A glutamine in a long, proline-rich loop sits at the heart of this site on the target, a RidA family protein. A 79-residue minibinder meets it with both side-chain packing and backbone hydrogen bonds.

Target sequence: MNSQRRRFMKAAAVGAVAAPTVAAAQSTKKKVHYKGQKPVQKPQQTPLFSGAVSYGNLLFIAGKGAHFEGDIKAHTKHVLDEIEKELVNAGSSMNKVLKCNVYLNDLKDYQAMNEVFRGRFGDEPPVRTTIAAAGGIPGNSLVEIDVIAYI

Starting binder: EEKPVEVNPNYFGQDDSVTFNINGVEVTLSKDIAGKYDLSSADQVELRLSDDGETLTVKAEDGDEILEKTLTRDELRRR

Here is the predicted structure of the unmutated complex.
């Protein structure tokens, strides 16, 4: 009378477990993306706006301006560099931008702004709107740009 | 002891001034001072209040560049 039965239990394929996807880490509610490190001291008064917010994989970057003395090319470069910093900080990139809004202090700067703008978003640039702002741009900026991207 | 605090650069450049409570002391930075040192464009901003509460050291990092300034209360509120 032999009642021995042997079963080999297979170990779970640990190496087949994919790392948690970026989608699995993303919130299904509004997320504010902060520059800097934790902990962060909050101001006494609620800020007027956030620099970057996301919902799911959609990312919205607040308008960036330039607040130093410079020409339109210097301001456009600075604004695009700041946008890129915010995109990367939030897990995005310049080639993931879907829409770009450009606000000029004066339309005379349109061609010079375009010279700096061209190629910054890669070979498949976002849709774009460009207007001149009546009354100027805050902080005496010659250009302000905001973007919508995906993570 | 005076301990630096980190603040988010995005808090600057919005209102005419921004106020933080640091170690029980209110410290206000004007928009003009925040703009002069371009604090909103920094990657990181740290504030350190002196033991007597009369000066604030502002340290801003932007890539490899580091700005560090010590300002009096009058200088922080310059109009």
């Amino acid at each position: 009378m032999n009642s021995q039965r042997r079963r080999f239990m297979k170990a779970a394929a640990v190496g087949a477990v994919a790392a948690p996807t970026v989608a699995a880490a993303q919130s299904t509610k509004k997320k504010v993306h902060y520059k800097g490190q934790k902990p962060v001291q909050k101001p006494q008064q609620t800020p007027l706006f956030s620099g970057a917010v996301s919902y799911g994989n959609l990312l919205f970057i607040a308008g960036k301006g330039a607040h130093f003395e410079g020409d339109i090319k210097a301001h456009t470069k600075h604004v695009l560099d700041e946008i890129e910093k915010e995109l990367v900080n939030a897990g995005s990139s310049m080639n993931k931008v879907l829409k770009c809004n450009v606000y000029l202090n004066d339309l005379k700067d349109y061609q010079a702004m375009n010279e700096v703008f061209r190629g910054r978003f890669g070979d498949e640039p976002p849709v774009r709107t460009t207007i001149a702002a009546a009354g100027g741009i805050p902080g005496n900026s010659l250009v302000e740009i905001d973007v919508i991207a995906y993570i | 002891e005076e301990k630096p605090v980190e603040v988010n650069p995005n808090y600057f450049g919005q209102d005419d001034s921004v106020t933080f409570n640091i170690n029980g002391v209110e410290v206000t930075l004007s928009k003009d001072i925040a703009g002069k040192y371009d604090l909103s464009s920094a990657d990181q901003v740290e504030l350190r209040l002196s033991d007597d509460g009369e000066t604030l050291t502002v340290k801003a990092e932007d890539g490899d560049e580091i700005l560090e300034k010590t300002l009096t209360r009058d200088e922080l509120r310059r109009r």

That glutamine is the target's Gln41. Its loop runs from Tyr34 past Phe49, and a nearby target helix presents His78, Glu82, Lys85 and Glu86. Every structure and outcome here is computed, and none is measured. Each round edits the running best, initially the starting binder, and edited positions always belong to the binder.

## Round 1: positions 9, 21 and 44

The edits are phenylalanine in place of Pro9, lysine in place of Asn21 and methionine in place of Gln44. The loop proline rests against the target's Lys35, while the two strand residues respectively bond through the backbone to its Gln41 and graze its Gln37.

Predicted affinity decreases sharply. No reliable bound arrangement emerges, so the contacts cannot say which edit is responsible.

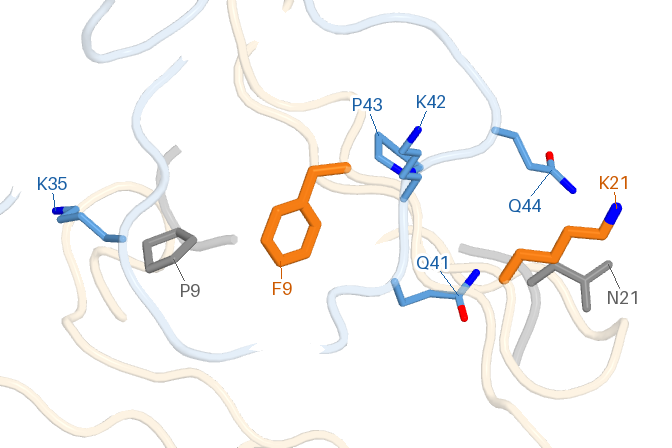
Phe9 and Lys21 overlaid on the earlier pose near target Lys35 and Gln41, with old side chains gray, new ones orange and target residues blue. Dashes in these pictures mark polar contacts in a single prediction; the text goes by what most predictions agree on, which may be fewer bonds.

## Round 2: positions 5, 15 and 43

Asparagine goes in place of Val5, threonine in place of Asp15 and asparagine in place of Asp43. Val5 touches target Gln41, Asp15 touches target Leu48, and Asp43 has a backbone bond to target Gly36 and a salt bridge to target Lys85.

The modelled interaction gets much weaker, with no dependable pose. Losing valine's nonpolar packing may contribute.

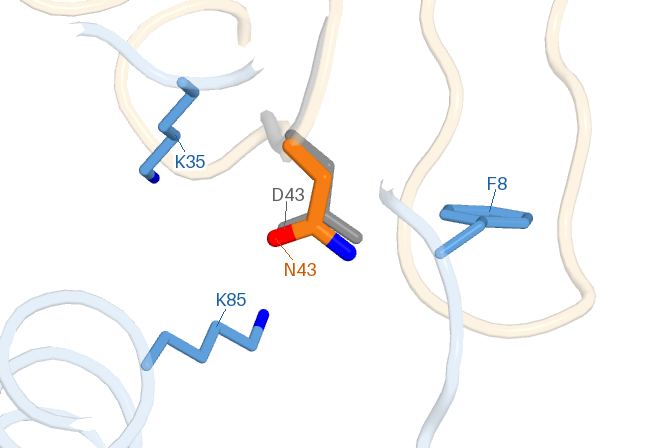
Asparagine in place of Asp43, with target Lys35 and Lys85.

## Round 3: positions 9, 14 and 41

Three loop edits put tyrosine in place of Pro9, methionine in place of Gln14 and tyrosine in place of Ser41. Pro9 meets target Lys35, and Ser41 hydrogen-bonds to target His78. Gln14 lies along the target's Pro47 to Phe49, bonding to the backbone of Leu48 and Phe49.

This variant underperforms badly in silico and cannot be placed with confidence. Methionine lacks glutamine's hydrogen-bonding amide, and the tyrosines may be too bulky.

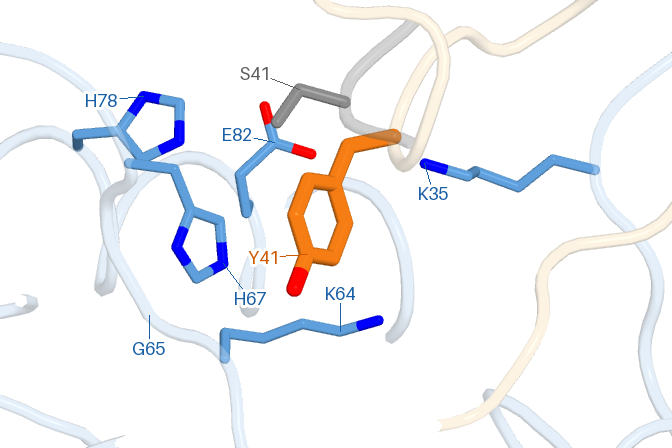
Tyrosine in place of Ser41, overlaid on the earlier pose near target His78 and Glu82.

## Round 4: positions 6, 14 and 62

This round tries glycine in place of Glu6, leucine in place of Gln14 and leucine in place of Asp62. Glu6, on the first strand, contacts target Gly36, Gln37 and Gln41. Gln14 holds the target's Leu48 region, and Asp62 pairs with target Lys85 near Glu82.

Predicted affinity is lower. Gly6 keeps only the backbone bond to target Gln41, and Leu62 makes no lasting contact. Leu14 still packs and has a backbone bond to target Leu48. Binder Asn10 gains contacts, but binder Pro9, Ala42 and Asp43 let go of target Lys35 and Gly36, suggesting a looser hold on that end of the loop.

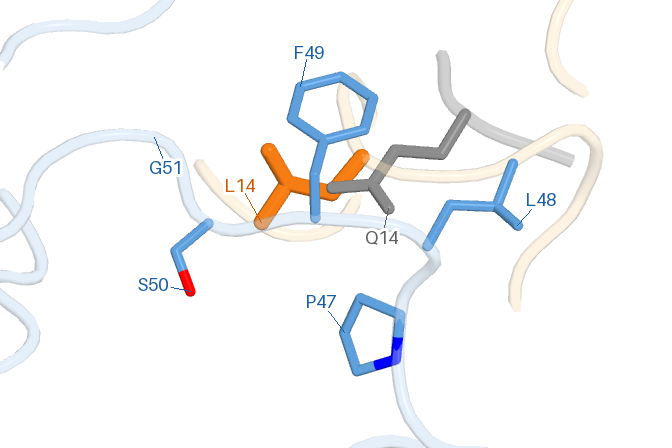
Leucine in place of Gln14, with target Pro47 through Gly51.

## Round 5: positions 20, 26 and 43

The strands receive glutamine in place of Phe20, lysine in place of Glu26 and histidine in place of Asp43. Phe20 covers the target's Gln41, Lys42 and Pro43, Glu26 bonds to its Gln44, and Asp43 pairs with its Lys85.

The set is predicted to impair binding severely, leaving the pose uncertain. One plausible cost is the aromatic ring, whose broad face suits proline and the aliphatic stems of its neighbours.

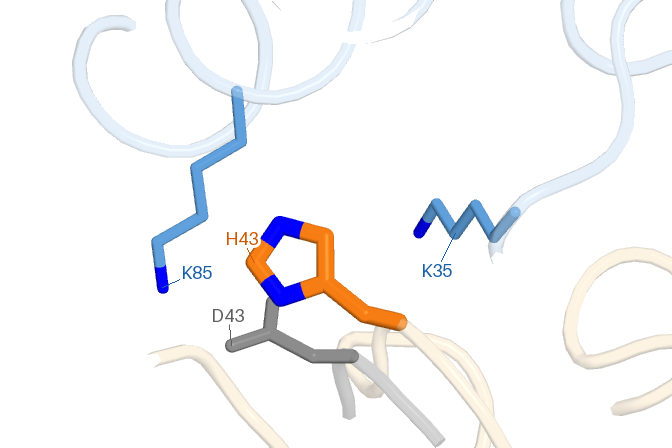
Histidine in place of Asp43, with target Lys35 and Lys85.

## Round 6: positions 9, 14 and 44

Here alanine stands in place of Pro9, threonine in place of Gln14 and arginine in place of Gln44. The originals touch the target's Lys35, its Leu48 region and, faintly, its Gln37.

Predicted affinity is far lower, and no convincing complex forms. Threonine may be too short to reach the backbone that glutamine bonds to, though that edit is not isolated.

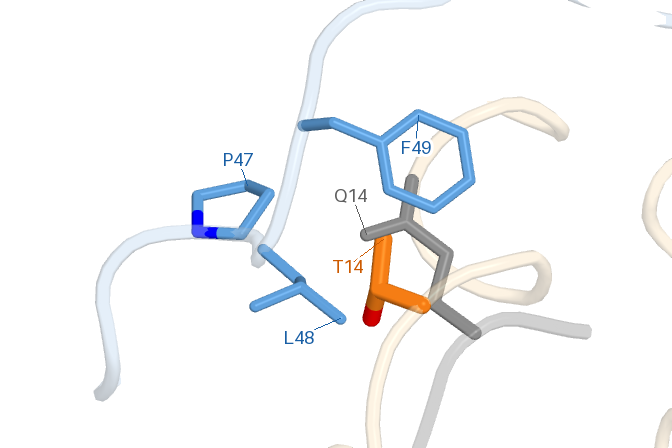
Threonine in place of Gln14, with target Pro47, Leu48 and Phe49.

## Round 7: positions 14, 15 and 62

The variant has asparagine in place of Gln14 and leucine in place of Asp15, both beside target Leu48, plus glycine in place of Asp62, a partner of target Lys85.

The modelled interaction gets far weaker, without a trustworthy pose. Asparagine keeps the amide but is one carbon shorter, so reach may matter as much as chemistry.

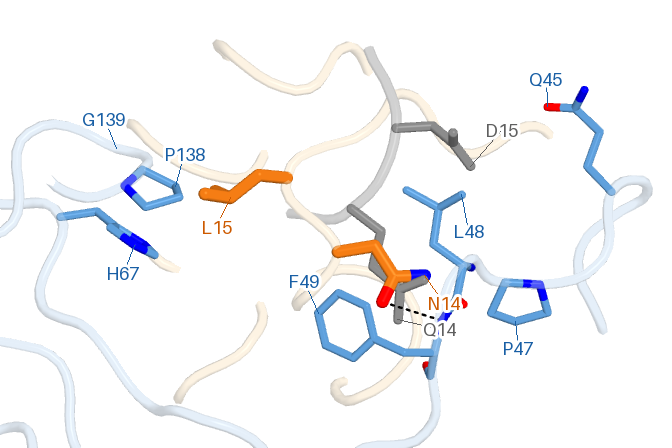
The edits to Asn14 and Leu15, with target Pro47, Leu48 and Phe49.

## Round 8: positions 15, 18 and 19

Glutamate comes in place of Asp15, asparagine in place of Val18 and isoleucine in place of Thr19. Asp15 touches target Leu48. On the second strand, Val18 leans on target Pro43 and Thr19 pairs backbones with target Gln44.

Predicted affinity decreases steeply, and the binder's placement is unresolved. A polar asparagine may be a poor partner for the nonpolar proline ring.

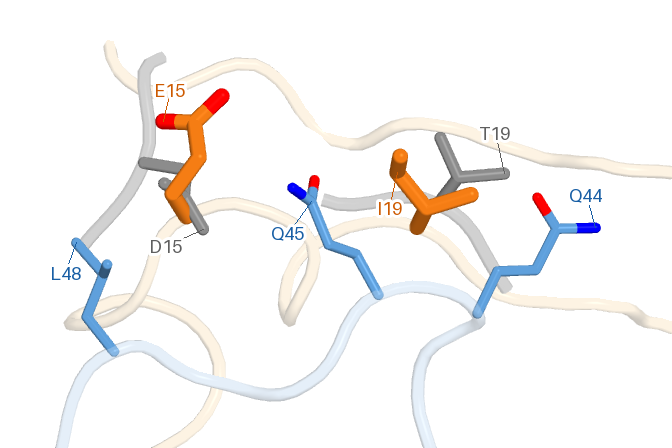
Ile19 and Glu15 overlaid on the earlier pose near target Gln44, Gln45 and Leu48.

## Round 9: positions 20, 26 and 41

Next come isoleucine in place of Phe20, glutamine in place of Glu26 and tyrosine in place of Ser41. The old residues respectively contact the target's Gln41 to Pro43, its Gln44 and its His78.

In silico, the variant underperforms by a wide margin and finds no clear pose. Branched isoleucine may not reproduce a flat ring's packing, or tyrosine may crowd the target helix.

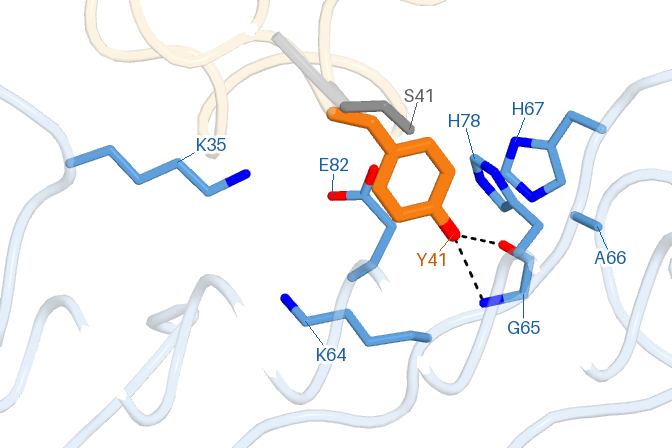
Tyrosine in place of Ser41, with target Lys64, His78 and Glu82.

## Round 10: positions 14, 20 and 40

The edits are glutamate in place of Gln14, methionine in place of Phe20 and isoleucine in place of Ser40. Gln14 bonds to target Leu48 and Phe49, Phe20 covers target Gln41 to Pro43, and Ser40's backbone bonds to target Lys35.

Together they are predicted to impair binding greatly. There is no reliable pose to inspect, but a charged glutamate cannot donate hydrogen bonds as glutamine does, and losing the ring may add to the cost.

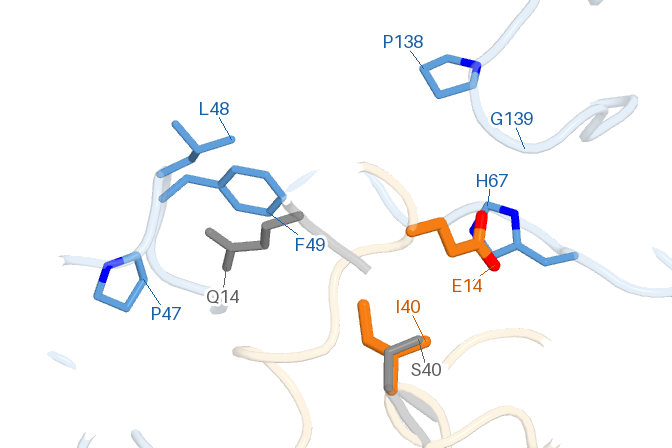
Glu14 and Ile40 overlaid on the earlier pose, with target Pro47, Leu48 and Phe49.

## Round 11: positions 8, 15 and 44

Aspartate goes in place of Asn8, glutamate in place of Asp15 and arginine in place of Gln44. The two loop residues touch target Tyr34 and Leu48 respectively, and the strand glutamine just brushes target Gln37.

Predicted affinity increases greatly, and this becomes the running best. Asp8 stays against target Tyr34, adding packing with target Lys35 and a bond to its backbone. Glu15 still meets target Leu48, and Arg44 settles against target Gln37. Binder Asn10 gains hydrogen bonds to target Lys64 and Glu86, and binder Tyr11 reaches target Tyr34, although binder Ser40 and Asp43 lose backbone bonds.

A better-seated binder loop is the likely explanation, but no edit can take sole credit. Glu15 and Arg44 both appear in earlier losing sets, which shows why a group's result is no verdict on each member.

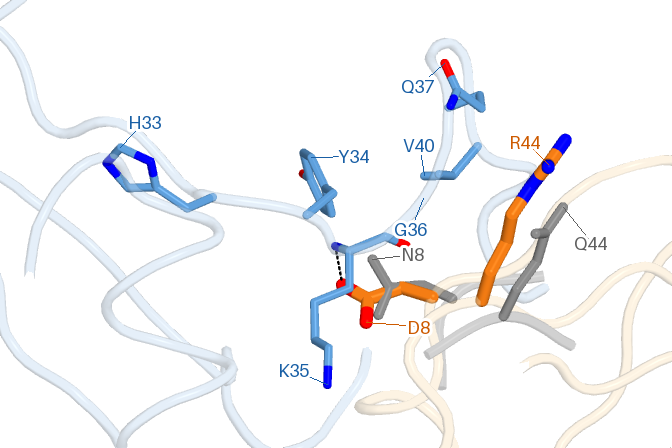
The edits to Asp8 and Arg44, with target Tyr34, Lys35 and Gln37.

## Round 12: positions 21, 31 and 56

This round puts aspartate in place of Asn21, aspartate in place of Lys31 and valine in place of Leu56. Asn21's backbone bonds to target Gln41, while Lys31 in the helix and Leu56 on a strand have no persistent target contact.

The modelled interaction gets stronger, and all three edits join the running best. Asp21 only skims target Gln41 and Gln44, while binder Asp8 gains packing with target Val40. These contacts do not clearly explain the gain, though added negative charge may suit the lysine-rich target loop.

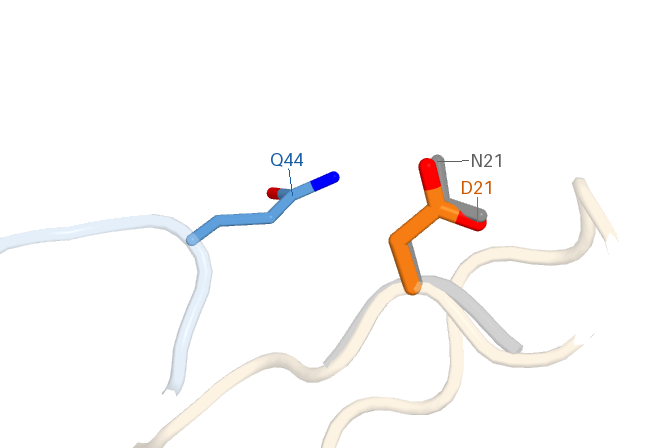
Aspartate in place of Asn21, with target Gln44.

## Round 13: positions 14, 15 and 18

The variant carries tyrosine in place of Gln14, isoleucine in place of Glu15 and tryptophan in place of Val18. Gln14 bonds to target Leu48 and Phe49, Glu15 touches that leucine, and Val18 meets target Pro43.

Predicted affinity is much lower, with no credible pose. Large aromatics may not fit where an amide and a small branched side chain lie against the loop.

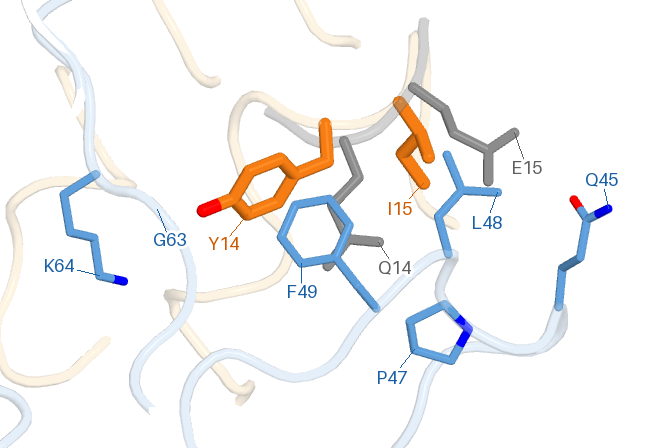
Tyr14 and Ile15 overlaid on the earlier pose near target Pro47, Leu48 and Phe49.

## Round 14: positions 2, 26 and 29

Three conservative edits give aspartate in place of Glu2, aspartate in place of Glu26 and valine in place of Leu29. Only Glu26 steadily contacts the target, bonding to its Gln44.

Predicted affinity is essentially unchanged, so the running best stays. Asp26 keeps the bond, suggesting that either acid can reach, and the other two remain off the interface.

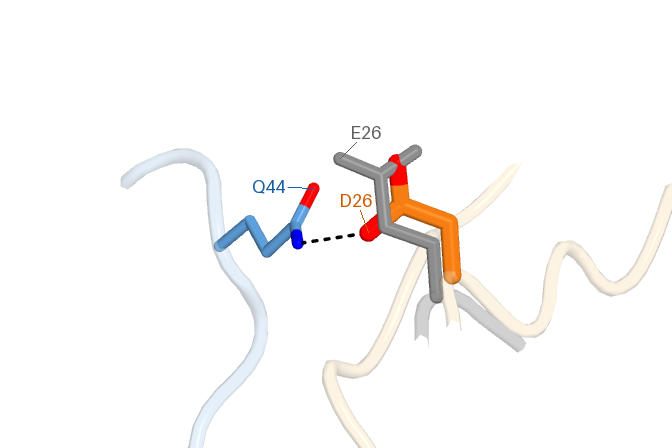
Aspartate in place of Glu26, with target Gln44.

## Round 15: positions 4, 26 and 66

Aspartate in place of Glu26, the partner of target Gln44, returns with valine in place of both Pro4 and Ile66, which lack stable target contacts.

The variant performs about equally in silico and is not kept. Asp26 again makes its bond. Binder Ser41 loses its bond to target His78, which may therefore be dispensable.

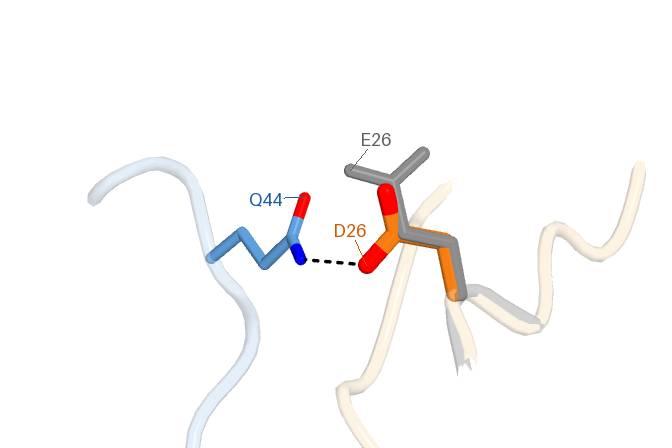
Aspartate in place of Glu26, beside target Gln44.

## Round 16: positions 9, 41 and 43

Serine goes in place of Pro9, aspartate in place of Ser41 and glutamine in place of Asp43. Pro9 touches target Lys35, Ser41 bonds to target His78 and Lys85, and Asp43 forms a salt bridge with that Lys85.

The modelled interaction is about as strong as before, and the running best stands. Ser9 hydrogen-bonds to target Lys35, while binder Asp8 loses its bond there. Asp41 keeps target His78 but approaches the like-charged Glu82, and Gln43 touches target Lys85 without a salt bridge. Gains and losses may cancel.

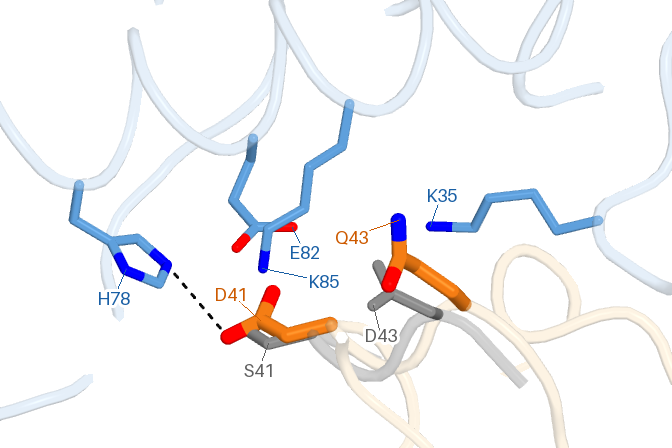
The edits to Asp41 and Gln43, with target His78, Glu82 and Lys85.

## Round 17: positions 10, 11 and 20

The edits are glutamine in place of Asn10, isoleucine in place of Tyr11 and aspartate in place of Phe20. Asn10 bonds to target Lys64 and Glu86. Tyr11 nestles among target Tyr34, Lys42, Pro43 and Pro47, and Phe20 covers target Gln41 to Pro43.

Predicted affinity decreases markedly, and the binder shifts. Gln10 moves to target Ser50 and Gly51, Ile11 meets target Gln45 and Pro47, and Asp20 hardly makes contact. Binder Val5 and Glu6 also lose contacts, suggesting that the two rings help position the whole interface.

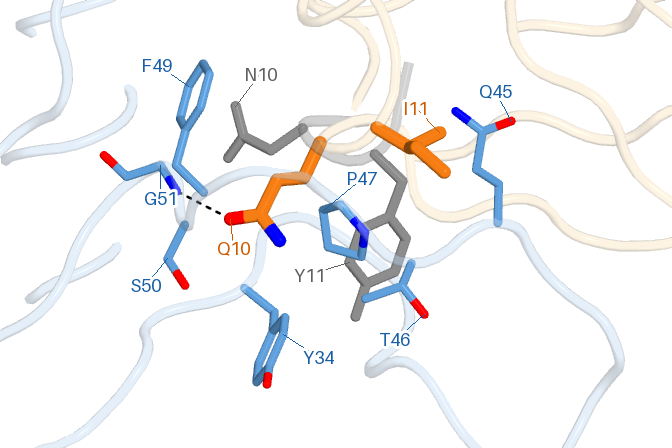
The edits to Gln10 and Ile11, with target Tyr34, Gln45, Pro47 and Gly51.

## Round 18: positions 9, 20 and 44

This round tries lysine in place of Pro9, methionine in place of Phe20 and tyrosine in place of Arg44. The originals lie against the target's Lys35, its Gln41 to Pro43 and its Gln37, respectively.

The variant underperforms heavily in silico. In a displaced pose, Lys9 forms a salt bridge with target Glu82, Met20 merely grazes target Gln37 and Val40, and Tyr44 has no regular partner. Binder Val5 and Glu6 lose contacts with target Gln41, for which new salt bridges apparently cannot compensate.

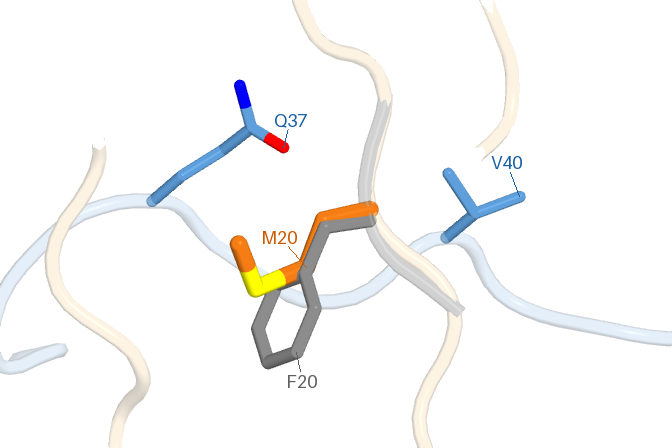
Methionine in place of Phe20, with the old binder overlaid on the new pose near target Gln37 and Val40.

## Round 19: positions 6, 44 and 62

Aspartate comes in place of Glu6, leucine in place of Arg44 and threonine in place of Asp62. Glu6 contacts target Gly36 to Lys38 and Gln41. Arg44 touches target Gln37 near the like-charged Lys38, and Asp62 pairs with target Lys85.

Predicted affinity holds roughly level, and the edits are not kept. Asp6 adds contact with target Val40 and a bond to the backbone of target Lys38, while Leu44 packs without charge repulsion. Thr62 gives up the salt bridge, perhaps offsetting these gains.

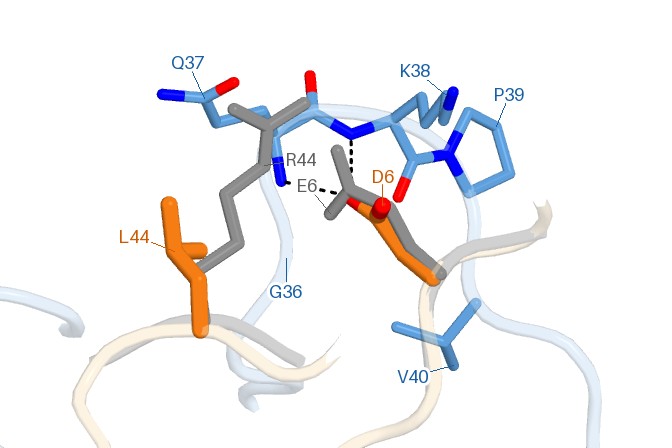
The edits to Asp6 and Leu44, with target Gly36 through Val40.

## What the predictions favor

The best design overall comes from round 12 and carries Asp8, Glu15, Asp21, Asp31, Arg44 and Val56. Its predicted affinity is far higher than the starting binder's, and its interface is modelled with confidence.

Final binder: EEKPVEVDPNYFGQEDSVTFDINGVEVTLSDDIAGKYDLSSADRVELRLSDDGETVTVKAEDGDEILEKTLTRDELRRR

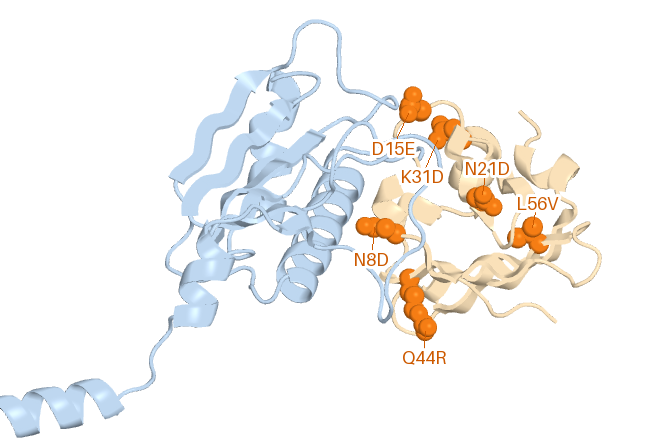
The whole final complex, with the target pale blue, the binder pale orange and side chains that differ from the start as orange spheres.

The predictions favor a binder that follows the target's long loop, pairing backbones through binder Glu6 and Thr19 with target Gln41 and Gln44. Around target Pro43, they favor aromatic rings at binder positions 11 and 20 and a small nonpolar side chain at 18. Compact polar residues suit positions 8 and 10, with aspartate at the backbone of target Lys35 and asparagine between target Lys64 and Glu86. Glutamine at 14 supplies an amide for the backbone of target Leu48 and Phe49.

There is more freedom elsewhere on the binder. Either acid serves at 6 and 26, and the salt bridge from either 43 or 62 to target Lys85 can be lost in a set with little predicted change. The edits to avoid are replacements of Gln14 or Phe20, which appear only in losing variants, and, more tentatively, bulky rings at 9, 18 or 41. Because every round changes several residues at once, these preferences remain inferences from combinations.